Target, a DUF6504 family protein from Rhodobacterales (possibly one domain of it): MPRPLLLWRPEPVTAPDTPRPPRTFRWRGRDWQASAQTGPERIAPEWWLDDPDWRSGPRDYWRVDTDRGERLWLFYAHGGATSSGWFCQGSFA
Starting binder, a nanobody numbered sequentially along the chain: EVQLQASGGGFVQPGGSLRLSCAASGYLGSLLGVGWFRQAPGKEREFVSAINVRRSSSTYYADSVKGRFTISRDNSKNTVYLQMNSLRAEDTATYYCAPVLGITTSGKPLVFDYWGQGTQVTVSS

Backbone model:
């Protein structure tokens, strides 16, 4: 089983720029297929307001199970000072 | 990759105090947050407290510990602390610290399921 991975900085995910979680996406040079998606879970504003690393605006987190058996934390950034889009924050058991 | 290690547990009488430490193996300010959780035998792991280790330093507490426990951080020492005062028998548990993405708008902690060794706290008369 892959070990849990928490990314210090979220990594961009290639997927359509829409709040709906992608069924397929590209991350770390690989193509991924989602088998299940659970969410969204929006982080309360006090965690990201006034934080330069969170200038992406509100984030909606999704637990994404892949067809390879990995479980990923993806989020949709609704935009703000930076571009909107999908990111990966890591994997979980 | 940051790893977190809880320590500082021990035996204490009711009404007593302990301070737990959560030491990070890397730069603490690279995380989003750190949370304390506890699990007594035969019970589910429960949320205790969380702190944003970034700019805001926002803190959150479970109702059962509010007013008695204080969470804090020291980025220069790569450590988060849980000061536990007015301890009760029901605080007896193994305490764990873990990375937290944050607290949701509904008040739920979003935690990575990434648990290291805990530290035992035993409160007995």
């Amino acid at each position: 089983m892959p070990r849990p991975l928490l990314l210090w900085r979220p990594e961009p995910v290639t997927a359509p720029d829409t709040p709906r979680p992608p069924r397929t996406f590209r991350w770390r040079g690989r193509d991924w297929q989602a088998s299940a998606q659970t969410g969204p879970e929006r982080i309360a504003p006090e965690w990201w307001l006034d934080d330069p690393d969170w200038r992406s605006g509100p984030r909606d987190y999704w637990r994404v199970d892949t067809d390879r058996g990995e479980r990923l934390w993806l989020f949709y950034a609704h935009g703000g000072a930076t571009s909107s889009g999908w990111f990966c924050q890591g994997s979980f058991a | 990759e940051v790893q977190l290690q809880a320590s500082g547990g021990g035996f204490v009488q009711p009404g007593g105090s302990l301070r737990l430490s959560c030491a990070a193996s890397g730069y603490l300010g690279s995380l989003l947050g750190v949370g304390w959780f506890r699990q007594a035998p035969g019970k589910e792991r429960e949320f205790v407290s969380a702190i944003n280790v970034r700019r805001s330093s926002s803190t959150y507490y479970a109702d059962s510990v509010k007013g008695r426990f204080t969470i804090s951080r020291d980025n220069s020492k790569n450590t988060v602390y849980l000061q536990m005062n007015s301890l009760r028998a029901e605080d007896t548990a193994t305490y764990y610290c873990a990375p937290v993405l944050g607290i949701t708008t509904s008040g739920k902690p979003l935690v990575f399921d990434y648990w290291g060794q805990g530290t035992q706290v035993t409160v007995s008369s």

The site combines several kinds of chemistry. The target's Trp47 sits on a helix beside Pro45 and Glu46. Strands supply Tyr61, Arg63, Trp73 and Gln89, and a loop adds Leu5, Leu6, Leu7 and Trp8. Acidic residues lie around this surface: Glu41 on one loop, Asp50, Asp51 and Asp53 on another. Arg42, Ile43 and Ala44 form a further loop segment.

The starting nanobody meets the acidic Asp loop and Trp47 mainly with CDR2, and covers the strands and the Arg42 to Ala44 segment with a long CDR3. CDR1 makes lighter contacts with Trp8 and Trp54. All structures and binding effects described here are computed predictions; none has been measured.

## Step 1: Ser30, Arg54 and Ile103

The substitutions are Ser30 to Asp and Arg54 to His in CDR1 and CDR2, and Ile103 to Tyr in CDR3. Predicted affinity decreases sharply, so the working design stays as it is. Before the change, Ser30 packs against the target's Trp8, Arg54 forms salt bridges with Asp51 and Asp53, and Ile103 rests on Trp47 while its backbone pairs with that of Ala44. The new complex has no reliable model, so its contacts can't be read. Weaker positive charge at position 54 may contribute, but the three effects can't be separated.

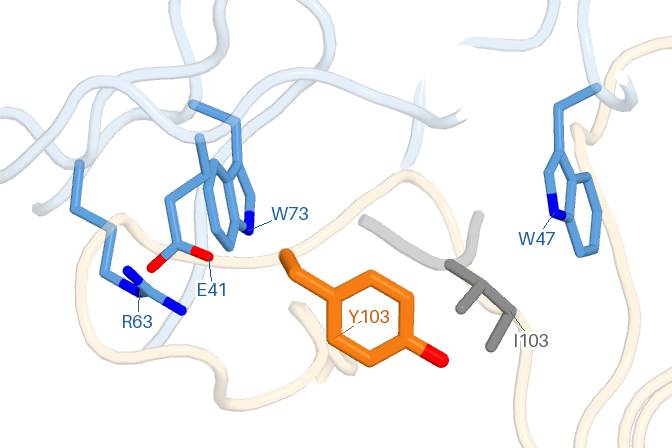
Ile103 to Tyr laid onto the earlier design's pose, with the old side chain gray, the new one orange, and the target's Glu41, Trp47, Arg63 and Trp73 blue. The close-ups each come from a single predicted structure, whose polar contacts are dashed; only those that persist from model to model count as bonds in the text.

## Step 2: Arg54, Thr105, Phe112 and Tyr114

This step combines Arg54 to Lys in CDR2 with Thr105 to Tyr, Phe112 to His and Tyr114 to Thr in CDR3. The predicted affinity decreases, and none of the four is kept. In the working design, Phe112 packs among the target's Leu5, Leu6, Trp73, Gln89 and Gly90, Tyr114 touches Pro4, and Thr105 pairs backbone to backbone with Arg42. The variant's placement is too uncertain to show which contacts survive. Histidine is more polar than phenylalanine, a plausible handicap beside leucines, though lysine at least keeps the charge at position 54.

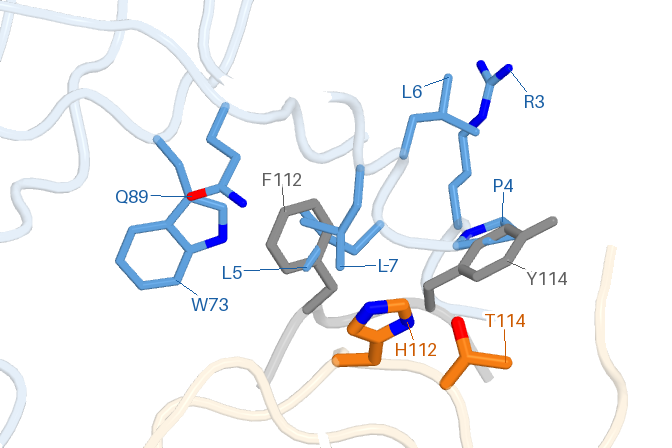
Phe112 to His and Tyr114 to Thr, shown with the target's Arg3, Pro4, Leu5, Leu6, Leu7, Trp73 and Gln89.

## Step 3: Ser30, Leu110 and Tyr114

Here Ser30 becomes Arg, Leu110 becomes Gln and Tyr114 becomes Leu. There is a large decrease in predicted affinity, and the working design is unchanged. Leu110, in CDR3, normally packs against the target's Glu41, Ile43, Tyr61 and Trp73. Glutamine is similar in length but polar, so it probably suits the greasy part of that pocket less well. No dependable pose emerges to test this, and the other two substitutions may share the blame.

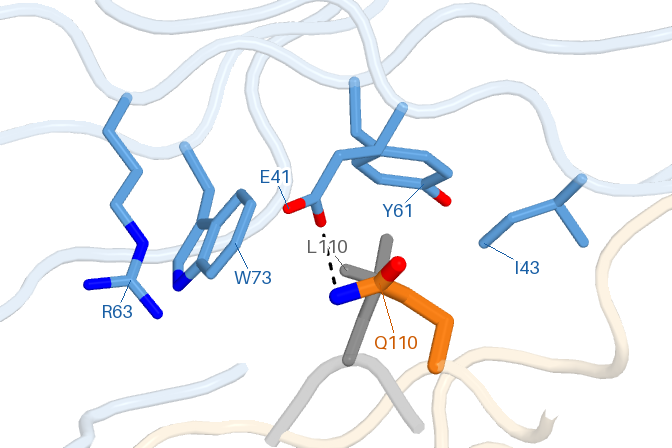
Leu110 to Gln beside the target's Glu41, Ile43, Tyr61, Arg63 and Trp73.

## Step 4: Ile103

A single substitution, Ile103 to Thr, changes the middle of CDR3. Predicted affinity again decreases by a large margin, and isoleucine stays. Its side chain packs on the target's Trp47, while its backbone pairs with Ala44. Threonine is smaller and more polar, so weaker packing on the tryptophan is the likely cost. The model of the variant is too unsure to confirm it, but with nothing else altered, the loss belongs to this position.

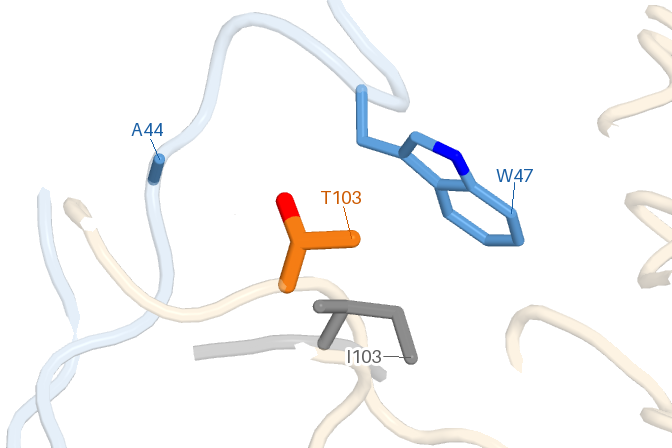
Ile103 to Thr, with the target's Ala44 and Trp47.

## Step 5: Gly102, Thr105 and Phe112

Three CDR3 substitutions come together: Gly102 to Ser, Thr105 to Leu and Phe112 to Tyr. The result is a much lower predicted affinity, and the working design carries on without them. Gly102 has only marginal contact with the target's Ile43 and Trp47, whereas Thr105 packs on Arg42 and Ala44, and Phe112 fills the area around Leu5, Leu6 and Trp73. With no trustworthy pose for the variant, the contacts don't explain which change matters most.

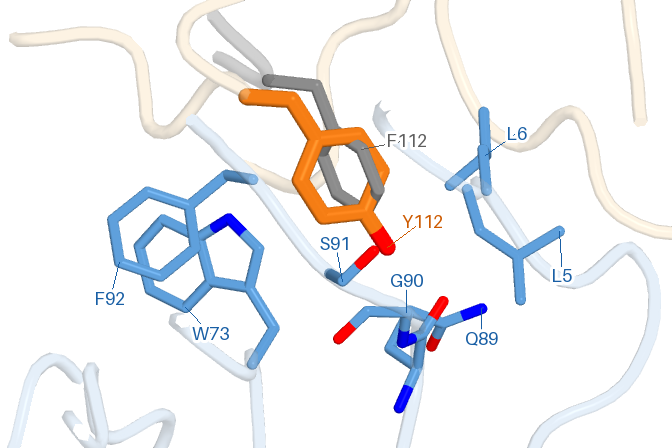
Phe112 to Tyr laid onto the earlier design's pose, near the target's Leu5, Leu6, Trp73, Gln89, Gly90, Ser91 and Phe92.

## Step 6: Leu110

Leu110 to Tyr is tried alone. Predicted affinity decreases strongly, and leucine remains. The position faces the target's Glu41, Ile43, Tyr61 and Trp73, where leucine makes close, mostly nonpolar contact. Tyrosine is considerably bulkier, so it may not fit the same space. The modelled complex loses its definition, which leaves that as an inference, but the penalty itself can be assigned to this one substitution.

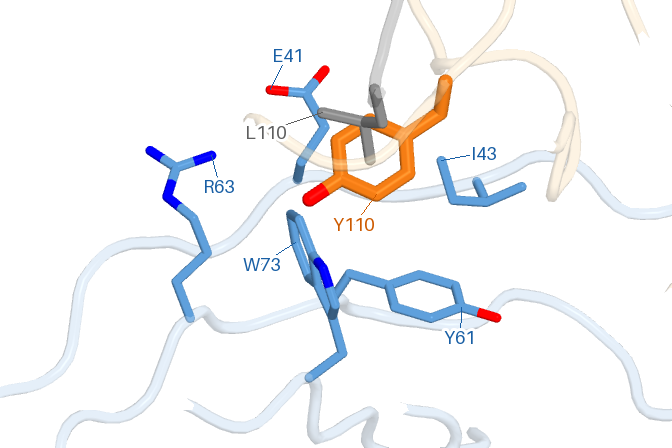
Leu110 to Tyr, with the target's Glu41, Ile43, Tyr61, Arg63 and Trp73.

## Step 7: Ser56, Ile103 and Phe112

The substitutions are Ser56 to Glu in CDR2, and Ile103 to Gly and Phe112 to Ile in CDR3. Predicted affinity falls far below that of the working design, which is retained. Ser56 hydrogen-bonds to the backbone of the target's Glu46, and Ile103 covers Trp47. Glycine has no side chain to take over that packing, a likely part of the loss. The variant's pose is unresolved, so the shares of Glu56 and Ile112 remain unknown.

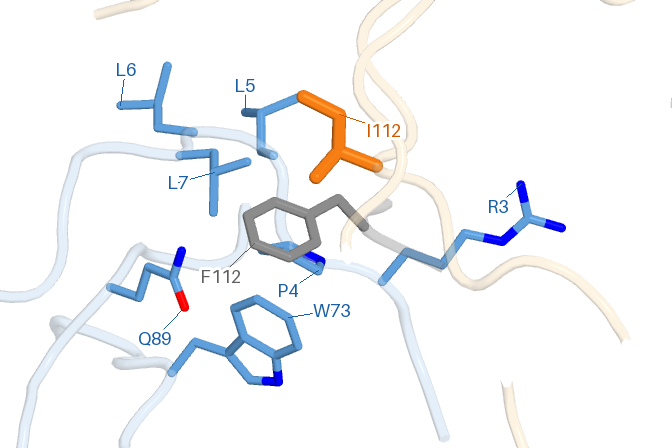
Phe112 to Ile, drawn with the target's Arg3, Pro4, Leu5, Leu6, Leu7, Trp73 and Gln89.

## Step 8: Pro99, Leu101, Ile103 and Phe112

Four CDR3 residues change: Pro99 to Leu, Leu101 to Val, Ile103 to Ser and Phe112 to Tyr. Predicted affinity decreases greatly, and all four are dropped. Pro99 has no steady contact at this stage, but Leu101 packs on the target's Tyr61 and Trp73, and Ile103 on Trp47. Serine is small and polar, so it probably serves Trp47 poorly, as threonine seemed to. The model gives no firm contacts for the new side chains.

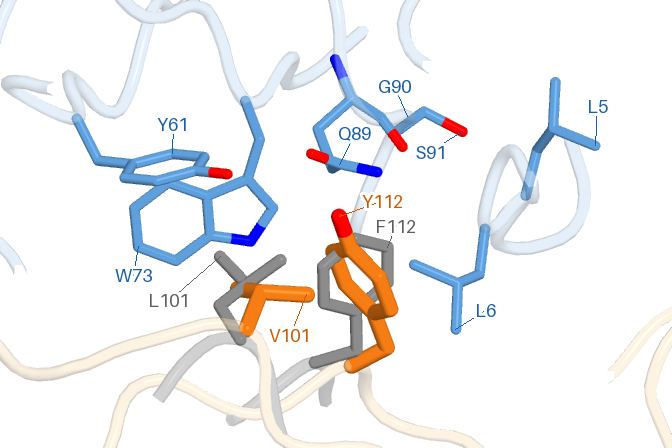
Phe112 to Tyr and Leu101 to Val laid onto the earlier design's pose, with the target's Leu5, Leu6, Tyr61, Trp73, Gln89, Gly90 and Ser91.

## Step 9: Ser58

Ser58 to Thr is a lone substitution in CDR2. Predicted affinity increases, and Thr58 enters the working design. Serine only grazes the target's Glu46; threonine packs on it and hydrogen-bonds to its backbone. The extra methyl group plausibly provides the added packing while the hydroxyl is kept. Nearby, the binder's Tyr60 gives up its hydrogen bond to Glu46, and Thr104 begins to pack on Glu41.

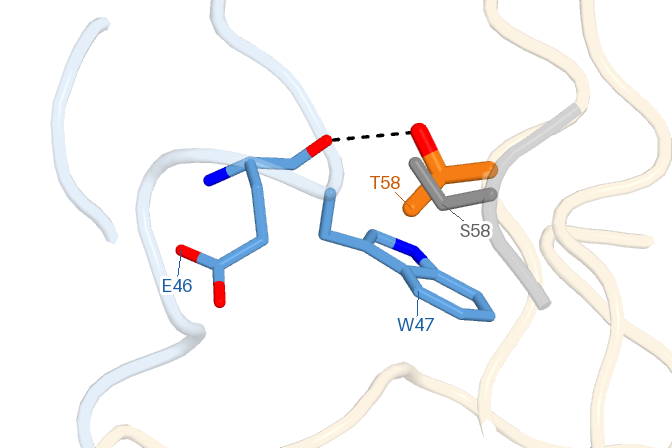
Ser58 to Thr, with the target's Glu46 and Trp47.

## Step 10: Ser56

Now Ser56 to Asp is made on the design carrying Thr58. The predicted affinity decreases, and serine stays. Ser56 had been hydrogen-bonding to the backbone of the target's Trp47, but Asp56 has no steady contact. Thr58 also loses its hold on Glu46, and Lys108 its salt bridge with Glu41. A negative charge near the target's acidic Glu46 is probably unwelcome.

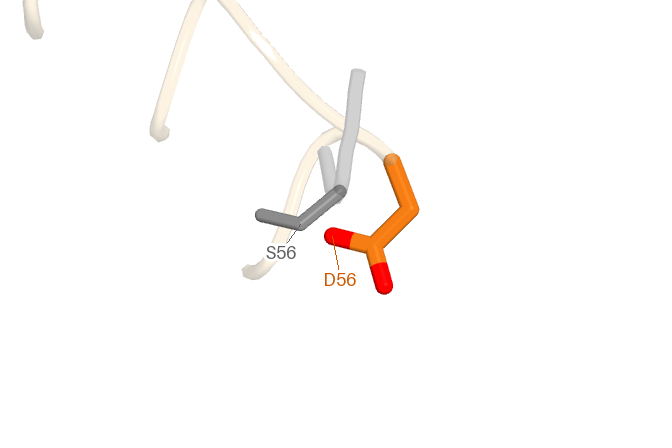
Ser56 to Asp, with the old binder laid onto the new pose and no target residue close enough to be drawn.

## Step 11: Pro99, Leu110 and Phe112

CDR3 takes Pro99 to Phe, Leu110 to Phe and Phe112 to Ile. Predicted affinity drops by a wide margin, leaving the working design as before. In that design Pro99 packs on the target's Leu6, Leu110 on Glu41, Ile43, Tyr61 and Trp73, and Phe112 on Leu6, Trp73 and Phe92. Phenylalanine is larger than leucine, so crowding at position 110 is possible. No clear pose supports a finer account.

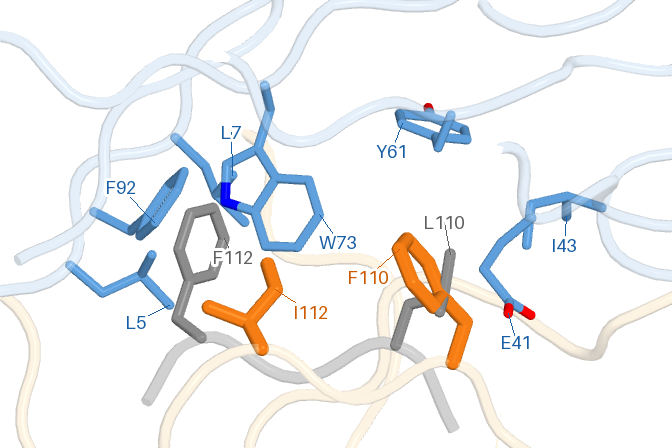
Phe112 to Ile and Leu110 to Phe, with the target's Leu5, Leu7, Glu41, Ile43, Tyr61, Trp73 and Phe92.

## Step 12: Gly33

In CDR1, Gly33 to Phe is the only change. Predicted affinity decreases, and glycine is kept. Gly33 lies at the edge of the target's Trp47, and Phe33 finds no steady contact of its own. Meanwhile Asn52 loses both its hydrogen bond to the Trp47 backbone and its packing there, and Arg55 leaves Pro52. The large aromatic ring seems to disturb its neighbors without repaying the cost.

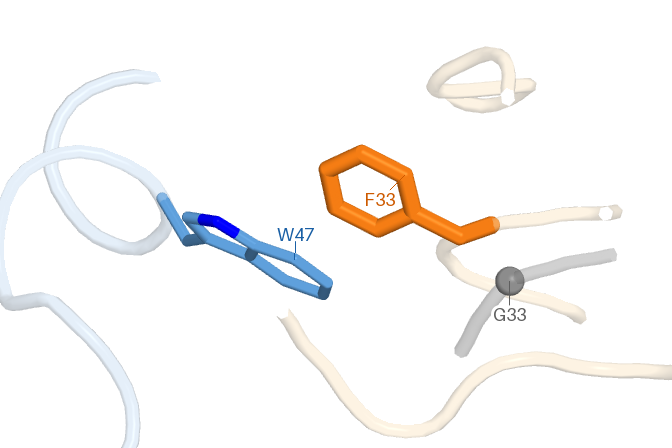
Gly33 to Phe, with the target's Trp47.

## Step 13: Asn52

Asn52 to Ile is tested by itself in CDR2. Predicted affinity decreases by a large amount, so asparagine remains. Its side chain hydrogen-bonds to the backbone of the target's Trp47 and also packs on that residue. Isoleucine can pack but can't form a side-chain hydrogen bond, which is the likeliest reason for the loss. The variant's own contacts can't be modelled with confidence.

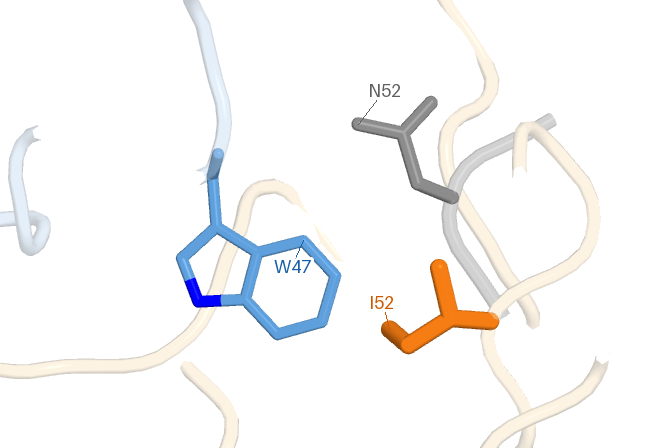
Asn52 to Ile, with the target's Trp47.

## Step 14: Arg55, Lys108, Phe112 and Tyr114

The set is Arg55 to Ser in CDR2, with Lys108 to Arg, Phe112 to Thr and Tyr114 to Val in CDR3. Together they increase predicted affinity, and all four are carried forward. Ser55 still packs on the target's Pro52 but gives up a salt bridge with Asp53, while Arg54 now packs on Asp53. Arg108 keeps the salt bridge with Glu41, as its positive charge allows. Thr112 retains only Phe92, and Val114 touches Ala93 as well as Pro4. These mixed contacts don't show which substitution brings the gain.

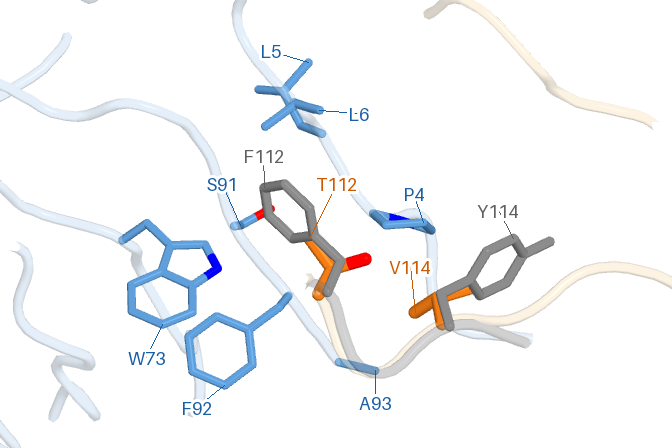
Phe112 to Thr and Tyr114 to Val, with the target's Pro4, Leu5, Leu6, Trp73, Ser91, Phe92 and Ala93.

## Step 15: Leu32, Pro99 and Leu110

This step joins Leu32 to Tyr in CDR1 with Pro99 to Ser and Leu110 to Ile in CDR3. A large decrease in predicted affinity follows, and none is adopted. Tyr32 does gain packing on the target's Trp54 and a hydrogen bond to Gln89. Against that, Ile110 keeps only Trp73 of leucine's four partners, and Ser99 has no steady contact. Isoleucine's branched shape may suit position 110 less well than leucine's, even at equal size, though the step doesn't isolate it.

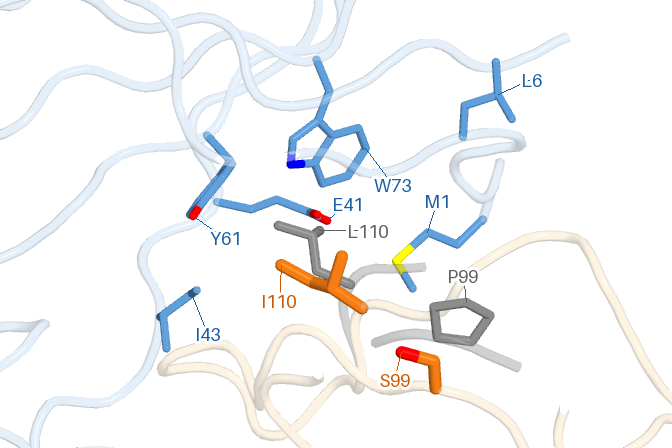
Leu110 to Ile and Pro99 to Ser, with the target's Met1, Leu6, Glu41, Ile43, Tyr61 and Trp73.

## Step 16: Leu32, Val100 and Thr105

Leu32 to Pro in CDR1 accompanies Val100 to Ile and Thr105 to Glu in CDR3. The predicted affinity increases, and the working design takes on all three. Pro32 packs on the target's Leu7, and Ile100 packs on Trp47, which valine only skimmed. Glu105 keeps the backbone pairing with Arg42 and the packing on Arg42 and Ala44. Its negative charge should suit Arg42, but the gain belongs to the group.

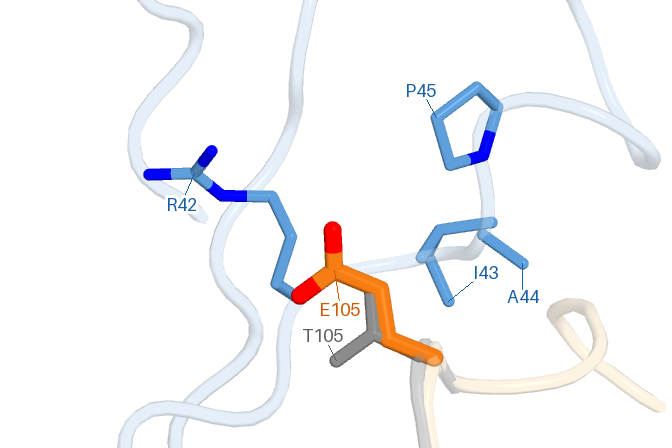
Thr105 to Glu, with the target's Arg42, Ile43, Ala44 and Pro45.

## Step 17: Gly29, Leu31 and Ser56

Gly29 to Pro and Leu31 to Ile alter CDR1, and Ser56 to Pro alters CDR2. Predicted affinity increases, and the three join the working design. Their direct contacts are slight: Pro29 comes near the target's Arg9, Ile31 near Leu7, and Pro56 touches nothing steadily, as Ser56 did just before. The visible gains are elsewhere, with Arg54 forming a salt bridge with Asp51 and packing on Asp53, and Asn52 packing on Asp51. Proline may steady the loops, but the contacts don't prove it.

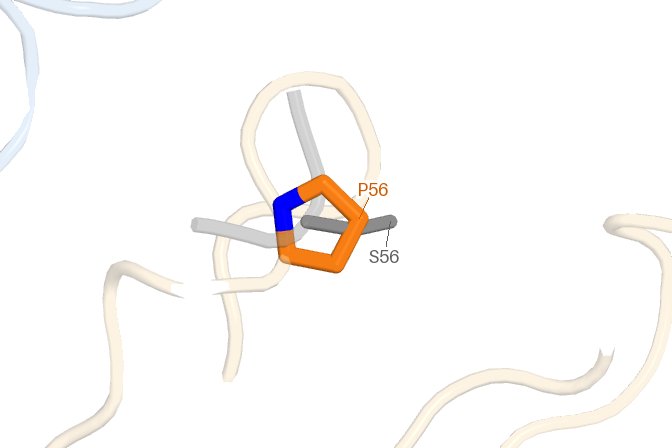
Ser56 to Pro, with no target residue close enough to be drawn.

## Step 18: Arg54

Arg54 to Leu stands alone in CDR2. Predicted affinity decreases sharply, and arginine stays. Arg54 bridges to the target's Asp51 and Asp53, despite a like charge near Arg9; Leu54 barely reaches either aspartate. Asn52 also loses Asp51, and Glu105 loses Ala44. Removing the positive charge from an acidic patch is the natural explanation.

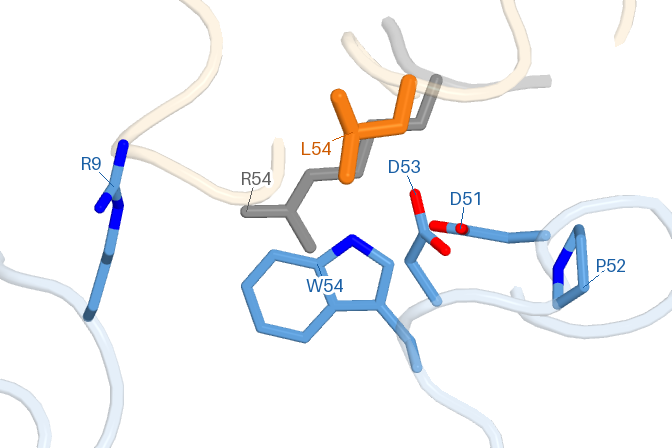
Arg54 to Leu, with the target's Arg9, Asp51, Pro52, Asp53 and Trp54.

## The best design and what the target wants

The best design is the one that emerges from step 17, with a predicted affinity far above the start: EVQLQASGGGFVQPGGSLRLSCAASGYLPSIPGVGWFRQAPGKEREFVSAINVRSPSTTYYADSVKGRFTISRDNSKNTVYLQMNSLRAEDTATYYCAPILGITESGRPLVTDVWGQGTQVTVSS

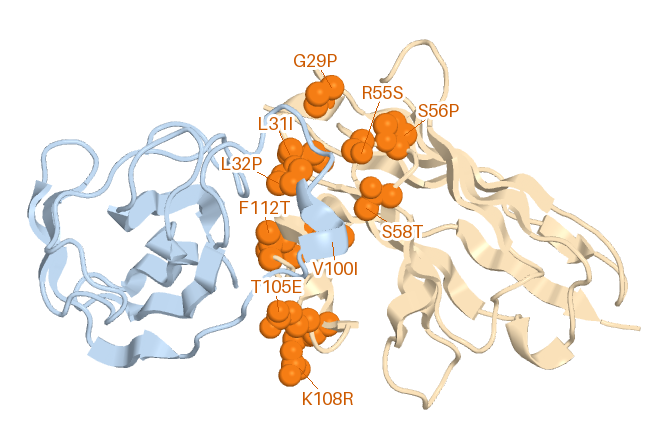
The whole final complex, with the target pale blue, the binder pale orange, and the side chains that differ from the start as orange spheres.

The predictions favor a binder that answers each part of this site in kind. Toward the acidic loop, position 54 wants arginine: leucine alone costs much, while histidine and lysine appear only in losing groups. Position 52 wants asparagine, whose side chain reaches the Trp47 backbone. Threonine at 58 helps on its own, and a negative charge at 56 is best avoided.

In CDR3, Ile103 should stay as a nonpolar cover for Trp47; threonine alone fails, and tyrosine, glycine and serine fare badly in company. Leu110 looks equally demanding, since tyrosine alone is costly and glutamine, phenylalanine and isoleucine all sit in losing sets. A positive charge at 108 matches Glu41, and glutamate at 105 is compatible with Arg42.

Other lessons are looser. Phe112 isn't essential, because threonine belongs to a gaining group and finally packs on Leu6 and Leu7. Valine at 114, isoleucine at 100 and the prolines at 29, 32 and 56 also come from gaining groups, so their separate worth is unknown. Pro99 is best left alone for now, as all three replacements fall in losing sets. At position 33, the predictions favor glycine over a bulky aromatic.